The target is a NinX family phage protein from Pseudomonas.

Target sequence: MGQKAVGIEELEGWWIDYVVGQQVCDRKPHILWAAGGAGIIHLKFQERNSEAVEFHPSTRWADGGPLLEQFNISLKCDGVSGWTASVEGGKSWSDFFPLRAAMLALIASKIEGDCYIPTYK

Starting minibinder: SNEFFDDYDEEDLDDYEFLLGEHFEETLEELEENGGSLEDYEEAVEYYVDVYQELQRARARVRARQ

A model of the two together, with the target as the first chain:
Amino acid sequence: MGQKAVGIEELEGWWIDYVVGQQVCDRKPHILWAAGGAGIIHLKFQERNSEAVEFHPSTRWADGGPLLEQFNISLKCDGVSGWTASVEGGKSWSDFFPLRAAMLALIASKIEGDCYIPTYK
Amino acid sequence: SNEFFDDYDEEDLDDYEFLLGEHFEETLEELEENGGSLEDYEEAVEYYVDVYQELQRARARVRARQ
């Protein structure tokens, strides 16, 4: 197992969830790979002795919605690109899916340069 | 090369080991329910063994630093 560097515009699927987890939690995200190579992200939001739970902010509103509020993420329906999101003072990010746009905008507000994604090989 | 677990402390490794075990059991249950092939089972076992070995090597390194 290792890691690879990718630009924010190259993030897709569970990669987005992993990088969001890195930015929003003091404990590191734990990733396990399902059959077919999809990563499953687990986070532990509370102090020690709590159980880590699956974290899907780019596809699950229960996970992503609170982050919209916490980080003041603006989200707007855009008939051309689907959805456009931004963090105050940051650049906009667009995606067909609203939570993906929002999470990419969040990542872009926190990271300059490449993201580092774990690989199973 | 850099290890997947290089920045994990022992609590992180304990948490991961638990999650890995639960993940393996769930994978086996899904394969049984869905009629998985022998190759599917072999891949699941290989994944578990590979990651478990890396995890225990990382635990040994963390303990050696203390």
């Amino acid at each position: 197992m290792g890691q690879k560097a990718v630009g924010i515009e190259e993030l897709e699927g569970w990669w987005i969830d992993y990088v969001v987890g890195q930015q929003v939690c003091d404990r590191k995200p734990h990733i396990l790979w399902a059959a077919g190579g999809a990563g499953i992200i687990h986070l532990k939001f509370q102090e020690r002795n709590s159980e880590a739970v699956e974290f899907h902010p780019s596809t699950r509103w229960a996970d992503g919605g609170p982050l919209l509020e916490q980080f003041n993420i603006s989200l707007k329906c855009d008939g051309v690109s689907g959805w456009t999101a931004s963090v105050e003072g940051g650049k906009s990010w667009s995606d067909f899916f609203p939570l993906r746009a929002a999470m990419l905008a969040l990542i872009a507000s926190k990271i300059e340069g490449d993201c580092y994604i774990p690989t199973y090989k | 090369s850099n290890e997947f677990f290089d920045d994990y402390d022992e609590e992180d490794l304990d948490d991961y080991e638990f999650l890995l075990g639960e993940h393996f059991e769930e994978t086996l249950e899904e394969l049984e329910e869905n009629g998985g092939s022998l190759e599917d089972y072999e891949e699941a076992v290989e994944y578990y063994v590979d990651v478990y070995q890396e995890l225990q090597r990382a635990r040994a390194r963390v303990r050696a630093r203390q």

All structures and outcomes here are computed rather than measured, with binding judged from how the predicted complexes score.

What happens when the binder takes Y8→K/D15→Y? The design ranks far worse, and the model cannot place it reliably. Binder Y8 lay against target K28 and H30, hydrogen-bonding to H30 and the P29 backbone, while binder D15 formed a salt bridge with target K44. Trading a ring for a positive charge beside K28 could hurt, as could losing the acid beside K44. The starting binder remains the parent sequence.

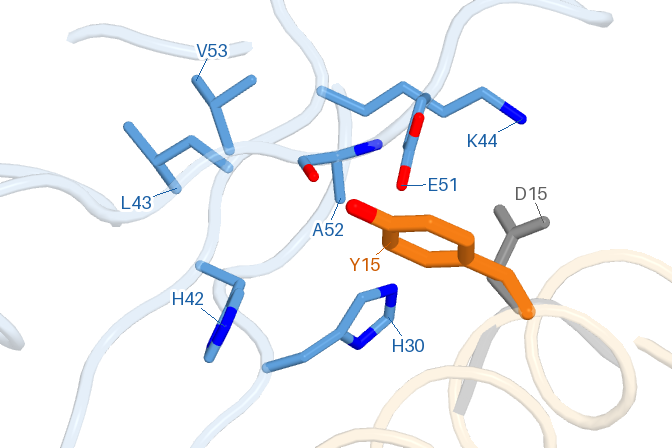
D15→Y, laid onto the earlier pose near target H30, H42 and K44, with the old side chain gray, the new one orange and target residues blue. Here and below, any dashes link polar atoms that lie close in one sampled model; a bond that most other predictions lack is treated as absent in the text.

How does F18→R, in the binder's first helix, fare? Predicted binding is stronger, and this becomes the parent sequence. The phenylalanine only grazed target E51, whereas arginine rests against it. A long, positive side chain plausibly suits this acidic neighbour, although no salt bridge appears and some binder contacts with target M1 and A52 are lost.

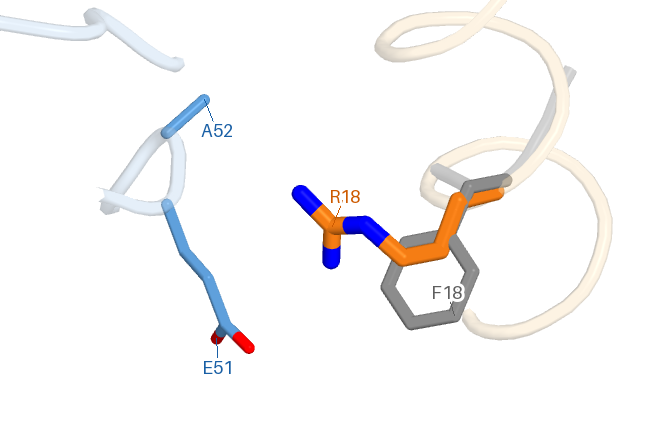
F18→R beside target E51 and A52.

What does D9→N/E11→D do? It ranks worse and is dropped. Binder D9 paired with target R27, and binder E11 with both R27 and K44; neither replacement keeps a lasting contact. Asparagine has no charge and aspartate has less reach than glutamate, so either may loosen the hold on this basic patch.

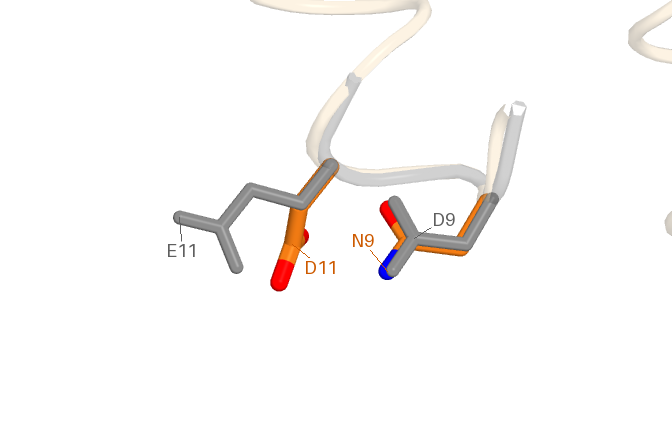
E11→D and D9→N, with the old binder laid onto the new pose and no target residue near enough to draw.

And D15→E alone? By the model, this design is far less likely to bind, and its position on the target becomes uncertain. Glutamate keeps the charge that paired with target K44 but adds a carbon. In this parent sequence, which stays, the right charge seems insufficient without the right geometry.

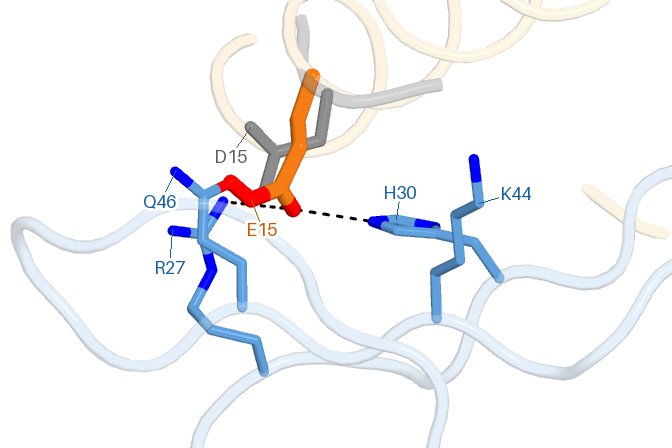
D15→E near target R27, H30, K44 and Q46.

What comes of D15→F/H23→I? Predicted binding is much weaker, with no dependable arrangement of the complex. Phenylalanine cannot form a salt bridge with target K44. Binder H23 leaned on target L32 and hydrogen-bonded to the W33 backbone, a bond that isoleucine's side chain cannot make. Either loss could matter, and neither mutation is kept.

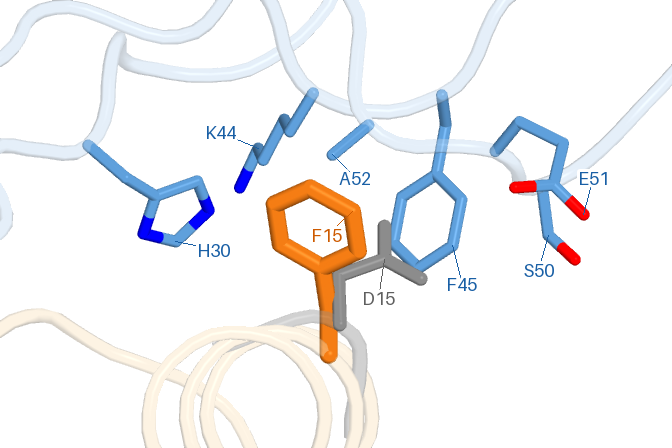
D15→F near target H30, K44, E51 and A52.

How about D15→P/R18→T? This ranks far below the parent sequence, and the model is unsure where it sits. Proline removes the acid facing target K44 and may distort the first helix, while threonine gives up the length and charge that arginine offered target E51. Both are discarded.

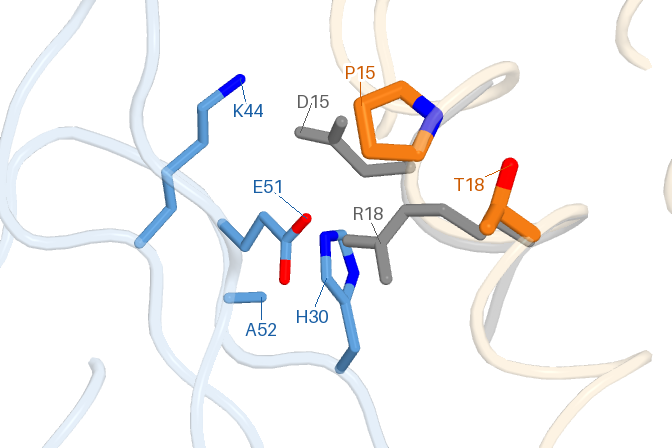
D15→P and R18→T, laid onto the earlier pose near target H30, K44, E51 and A52.

What is the effect of E30→K? The ranking is essentially unchanged, so the parent sequence stays. Neither residue at binder position 30 holds a contact with the target, which probably explains why reversing the charge matters so little.

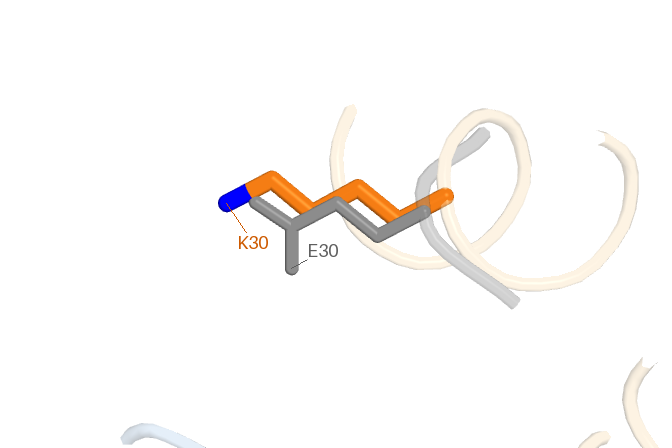
E30→K, with no target residue close enough to show.

Where does E3→P/D50→E land? It is less likely to bind, by the model, and is set aside. Binder D50, in the second helix, hydrogen-bonded to target Y120 and paired with K121; the longer glutamate merely brushes M1 and Y120. Those losses are a plausible cause, but the proline, which replaces an unengaged loop residue and grazes target M1, may contribute.

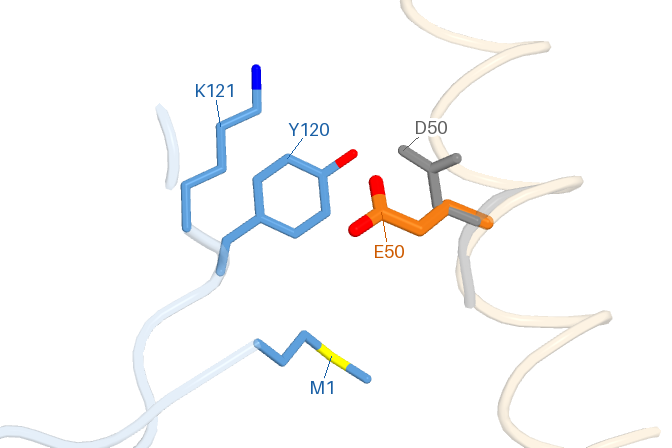
D50→E near target M1, Y120 and K121.

What about E3→D/Y47→N? Predicted binding holds about level, and the parent sequence is retained. Binder Y47 lay against target W33 and Y120 and hydrogen-bonded to the W33 backbone. Asparagine loses W33 but stays against Y120 and hydrogen-bonds to it, perhaps compensating. Binder D3 only skims target Q3.

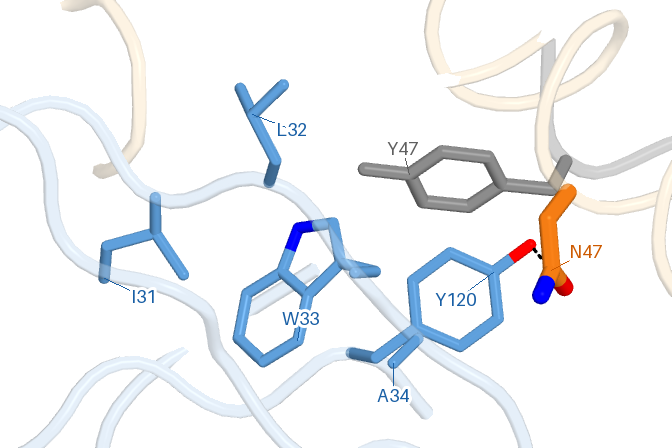
Y47→N near target L32, W33 and Y120.

How does the binder respond to F5→L/L19→V? It ranks much worse and has no trustworthy placement, so neither mutation stays. Binder F5 touched target M1 only lightly, while binder L19 sat against H30 and H42 on the target's strands. Valine is shorter and less comfortable in a helix, making it a reasonable suspect, though the mutations were not tested apart.

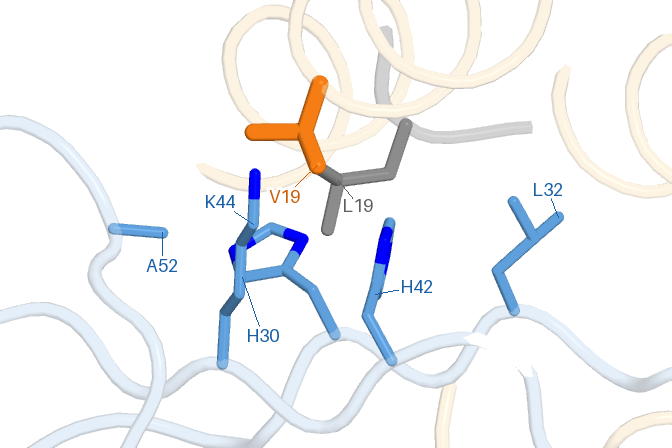
L19→V near target H30, L32 and H42.

What follows from F4→Y/D15→E? The model finds this design more likely to bind, and it becomes the parent sequence. Binder F4 nestled against target M1, W33 and P118. Tyrosine keeps M1 and P118, adds K28 and I31, and hydrogen-bonds to the P29 and I31 backbones, while its own backbone bonds to M1 and K28. Binder E15 trades the K44 salt bridge for contact with target H30 and A52, hydrogen-bonding to H30 and the A52 backbone.

Since D15→E alone ranked far worse from the same parent sequence, F4→Y makes the difference. Its hydroxyl may anchor the binder's loop so that the longer glutamate can find new partners.

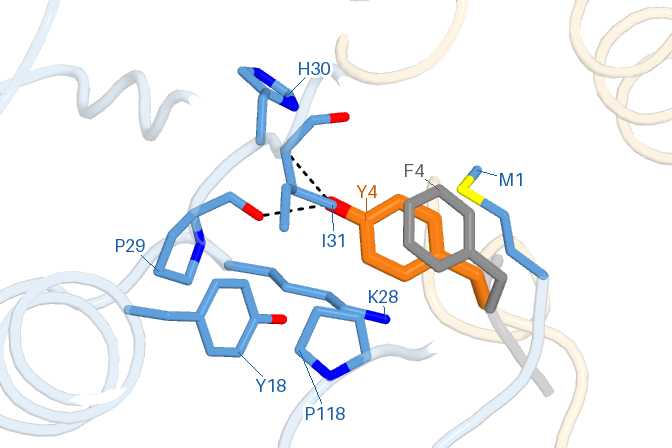
F4→Y among target M1, K28, P29, I31 and P118.

What does F5→N/H23→N bring? Predicted binding weakens sharply, and the model settles on no convincing complex. Binder F5 now rested on target M1, and binder H23 on L32 while bonding to the W33 backbone. Small, polar asparagines probably cover the greasy methionine and leucine less well than rings do. The parent sequence stands.

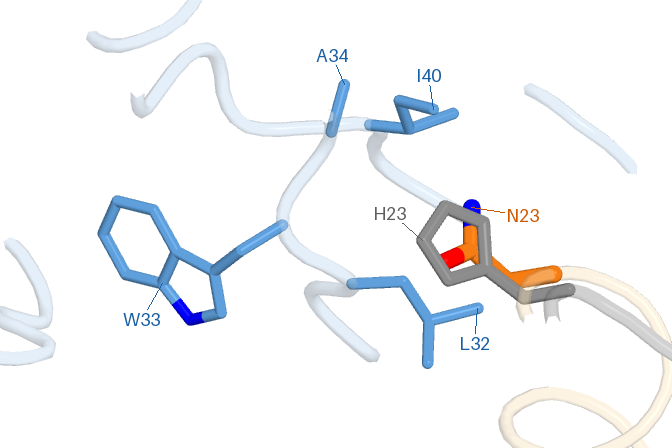
H23→N, laid onto the earlier pose near target L32, W33, A34 and I40.

How does E33→R/L38→E turn out? It ranks better and is the new parent sequence. Neither binder position holds a contact with the target before or after. Elsewhere, binder E46 gains a salt bridge with target K121, so any benefit looks indirect and cannot be assigned to either mutation.

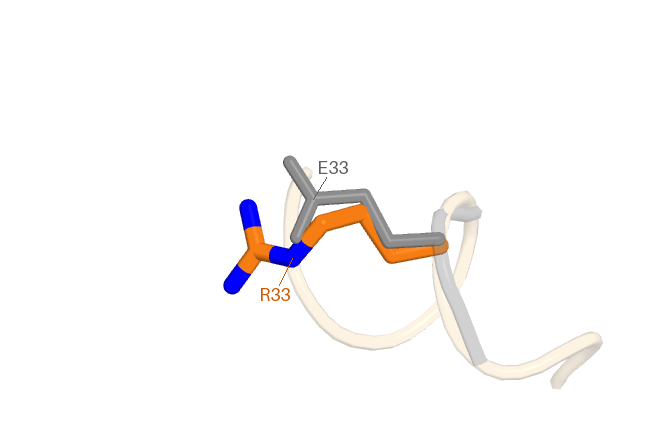
E33→R, with no target residue within drawing distance.

And E43→A/Q53→N, in the second helix? Predicted binding is stronger, so both are carried forward. Old and new residues alike lack lasting target contacts. Binder L19 picks up target L32, while binder Y4 loses its links to K28 and P29. These shifts do not clearly explain the gain.

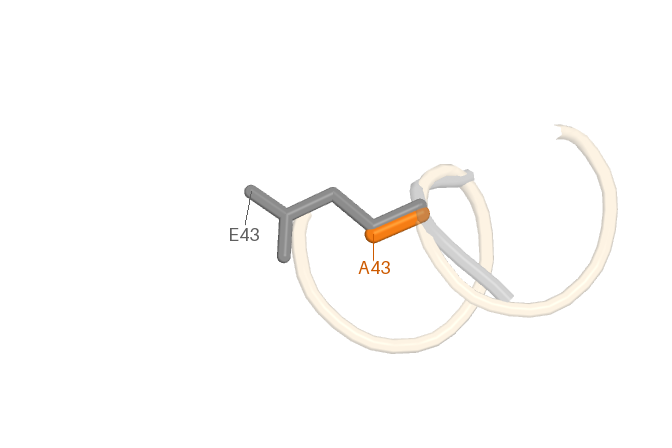
E43→A, with no target residue near enough to appear.

What results from E3→P/R18→Q? The design ranks worse and is not kept. Binder R18 by now only grazed target E51, and glutamine actually hydrogen-bonds to it. However, the positive charge is gone, binder E22 comes close to the like-charged E51, and binder E15 loses its bond to the target A52 backbone. Repulsion may outweigh the new bond, though the previously unengaged position 3, now a proline skimming target M1 and G2, could share responsibility.

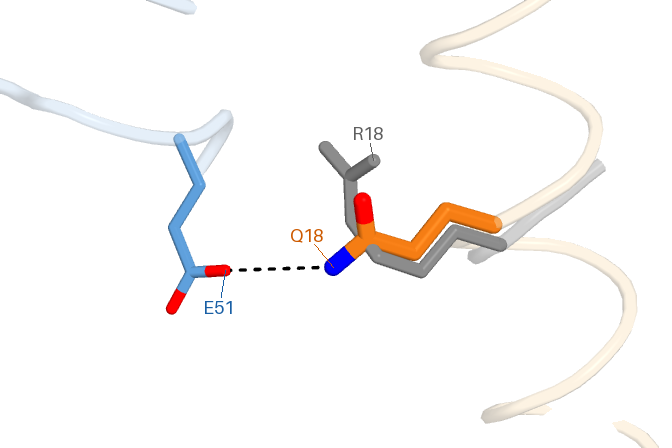
R18→Q beside target E51.

What does the model make of D12→E/E46→Q? It finds binding far less likely, and the parent sequence stays. Binder D12 formed a salt bridge with target R27, whereas glutamate lies against K28 instead. Neutral Q46 loses the pairing that binder E46 had with target K121. Giving up charge pairs in separate parts of the interface may account for the drop.

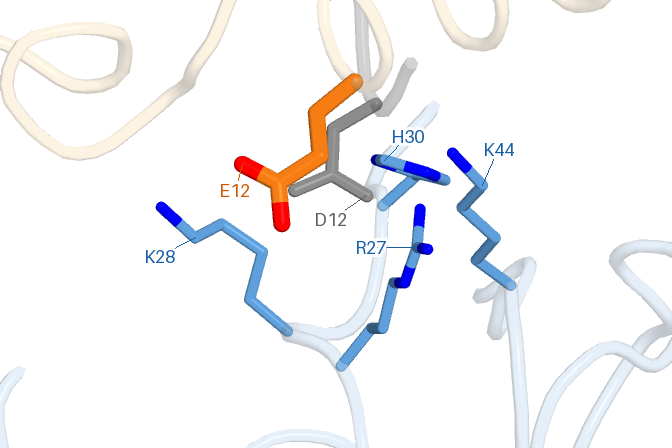
D12→E near target R27, K28, H30 and K44.

How does E11→K/Y16→Q compare? It ranks far worse, with its docking left in doubt, and is discarded. Lysine puts a positive charge where binder E11 paired with target R27 and K44. Glutamine removes the ring of binder Y16, which spanned target H30, I31 and L32 and hydrogen-bonded to the I31 backbone. Repulsion and lost packing are both credible causes.

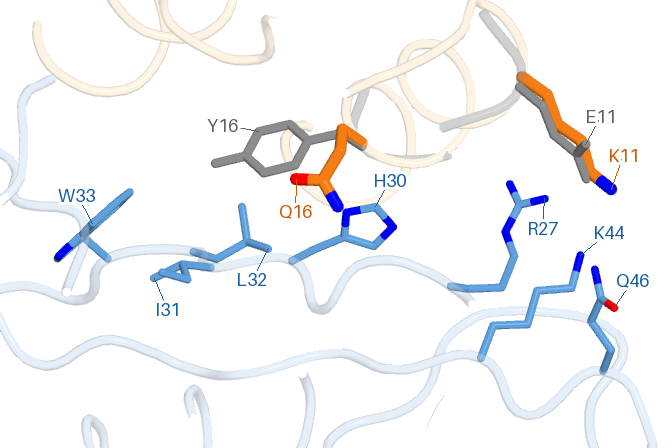
Y16→Q and E11→K, laid onto the earlier pose near target R27, H30, I31, L32 and K44.

What happens with D12→I/L19→F? Predicted binding is much weaker, and no reliable complex emerges. Isoleucine cannot keep binder D12's salt bridge to target R27, and phenylalanine may be too bulky where binder L19 fitted against target H30, L32 and H42. The parent sequence is unchanged.

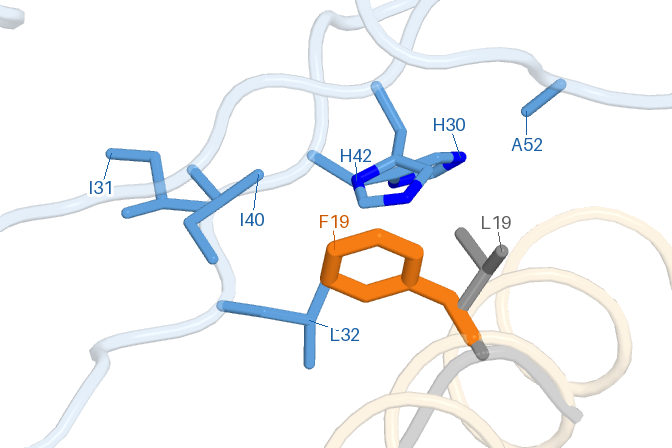
L19→F, laid onto the earlier pose near target H30, L32 and H42.

The best design therefore carries F4→Y/D15→E/F18→R/E33→R/L38→E/E43→A/Q53→N. It ranks far better than the starting binder, and the model is confident in its interface.

Final sequence: SNEYFDDYDEEDLDEYERLLGEHFEETLEELERNGGSEEDYEAAVEYYVDVYNELQRARARVRARQ

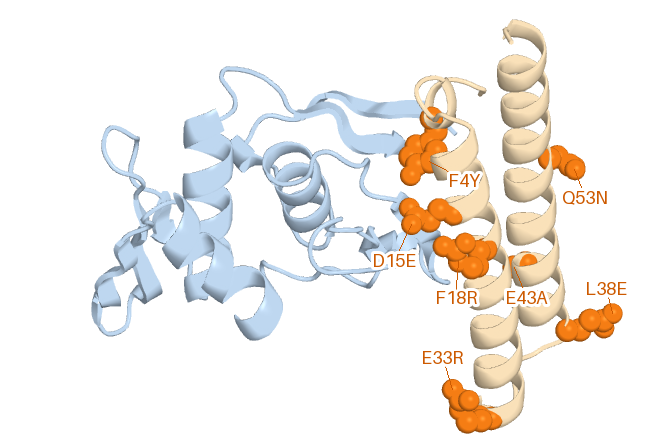
The whole final complex, with the target pale blue, the binder pale orange and side chains that differ from the start as orange spheres.

What does this target want from a binder? The predictions favor rings and leucines along the target strand from H30 to W33, supplied by binder Y8, Y16, L19, L20 and H23, with Y16 and H23 also hydrogen-bonding to its backbone. Near target M1 and I31, they favor binder Y4, supported by F5. Glutamate at binder position 15 is favored alongside Y4, but fared poorly with F4.

Around this core, the predictions favor acids facing the target's basic residues: binder D7 at K28, E11 at R27 and K44, D12 at R27, and E46 at K121. Binder D50 bonds to target Y120, and arginine suits binder position 18 near target E51. Binder positions 30 and 47 appear more tolerant.

The predictions argue against neutralizing or reversing the interface acids, resizing L19, or replacing the rings at binder positions 5, 8, 16 and 23, although most of this evidence comes from paired mutations. Even swapping aspartate and glutamate calls for care, because length seems to decide which target residue an acid can reach.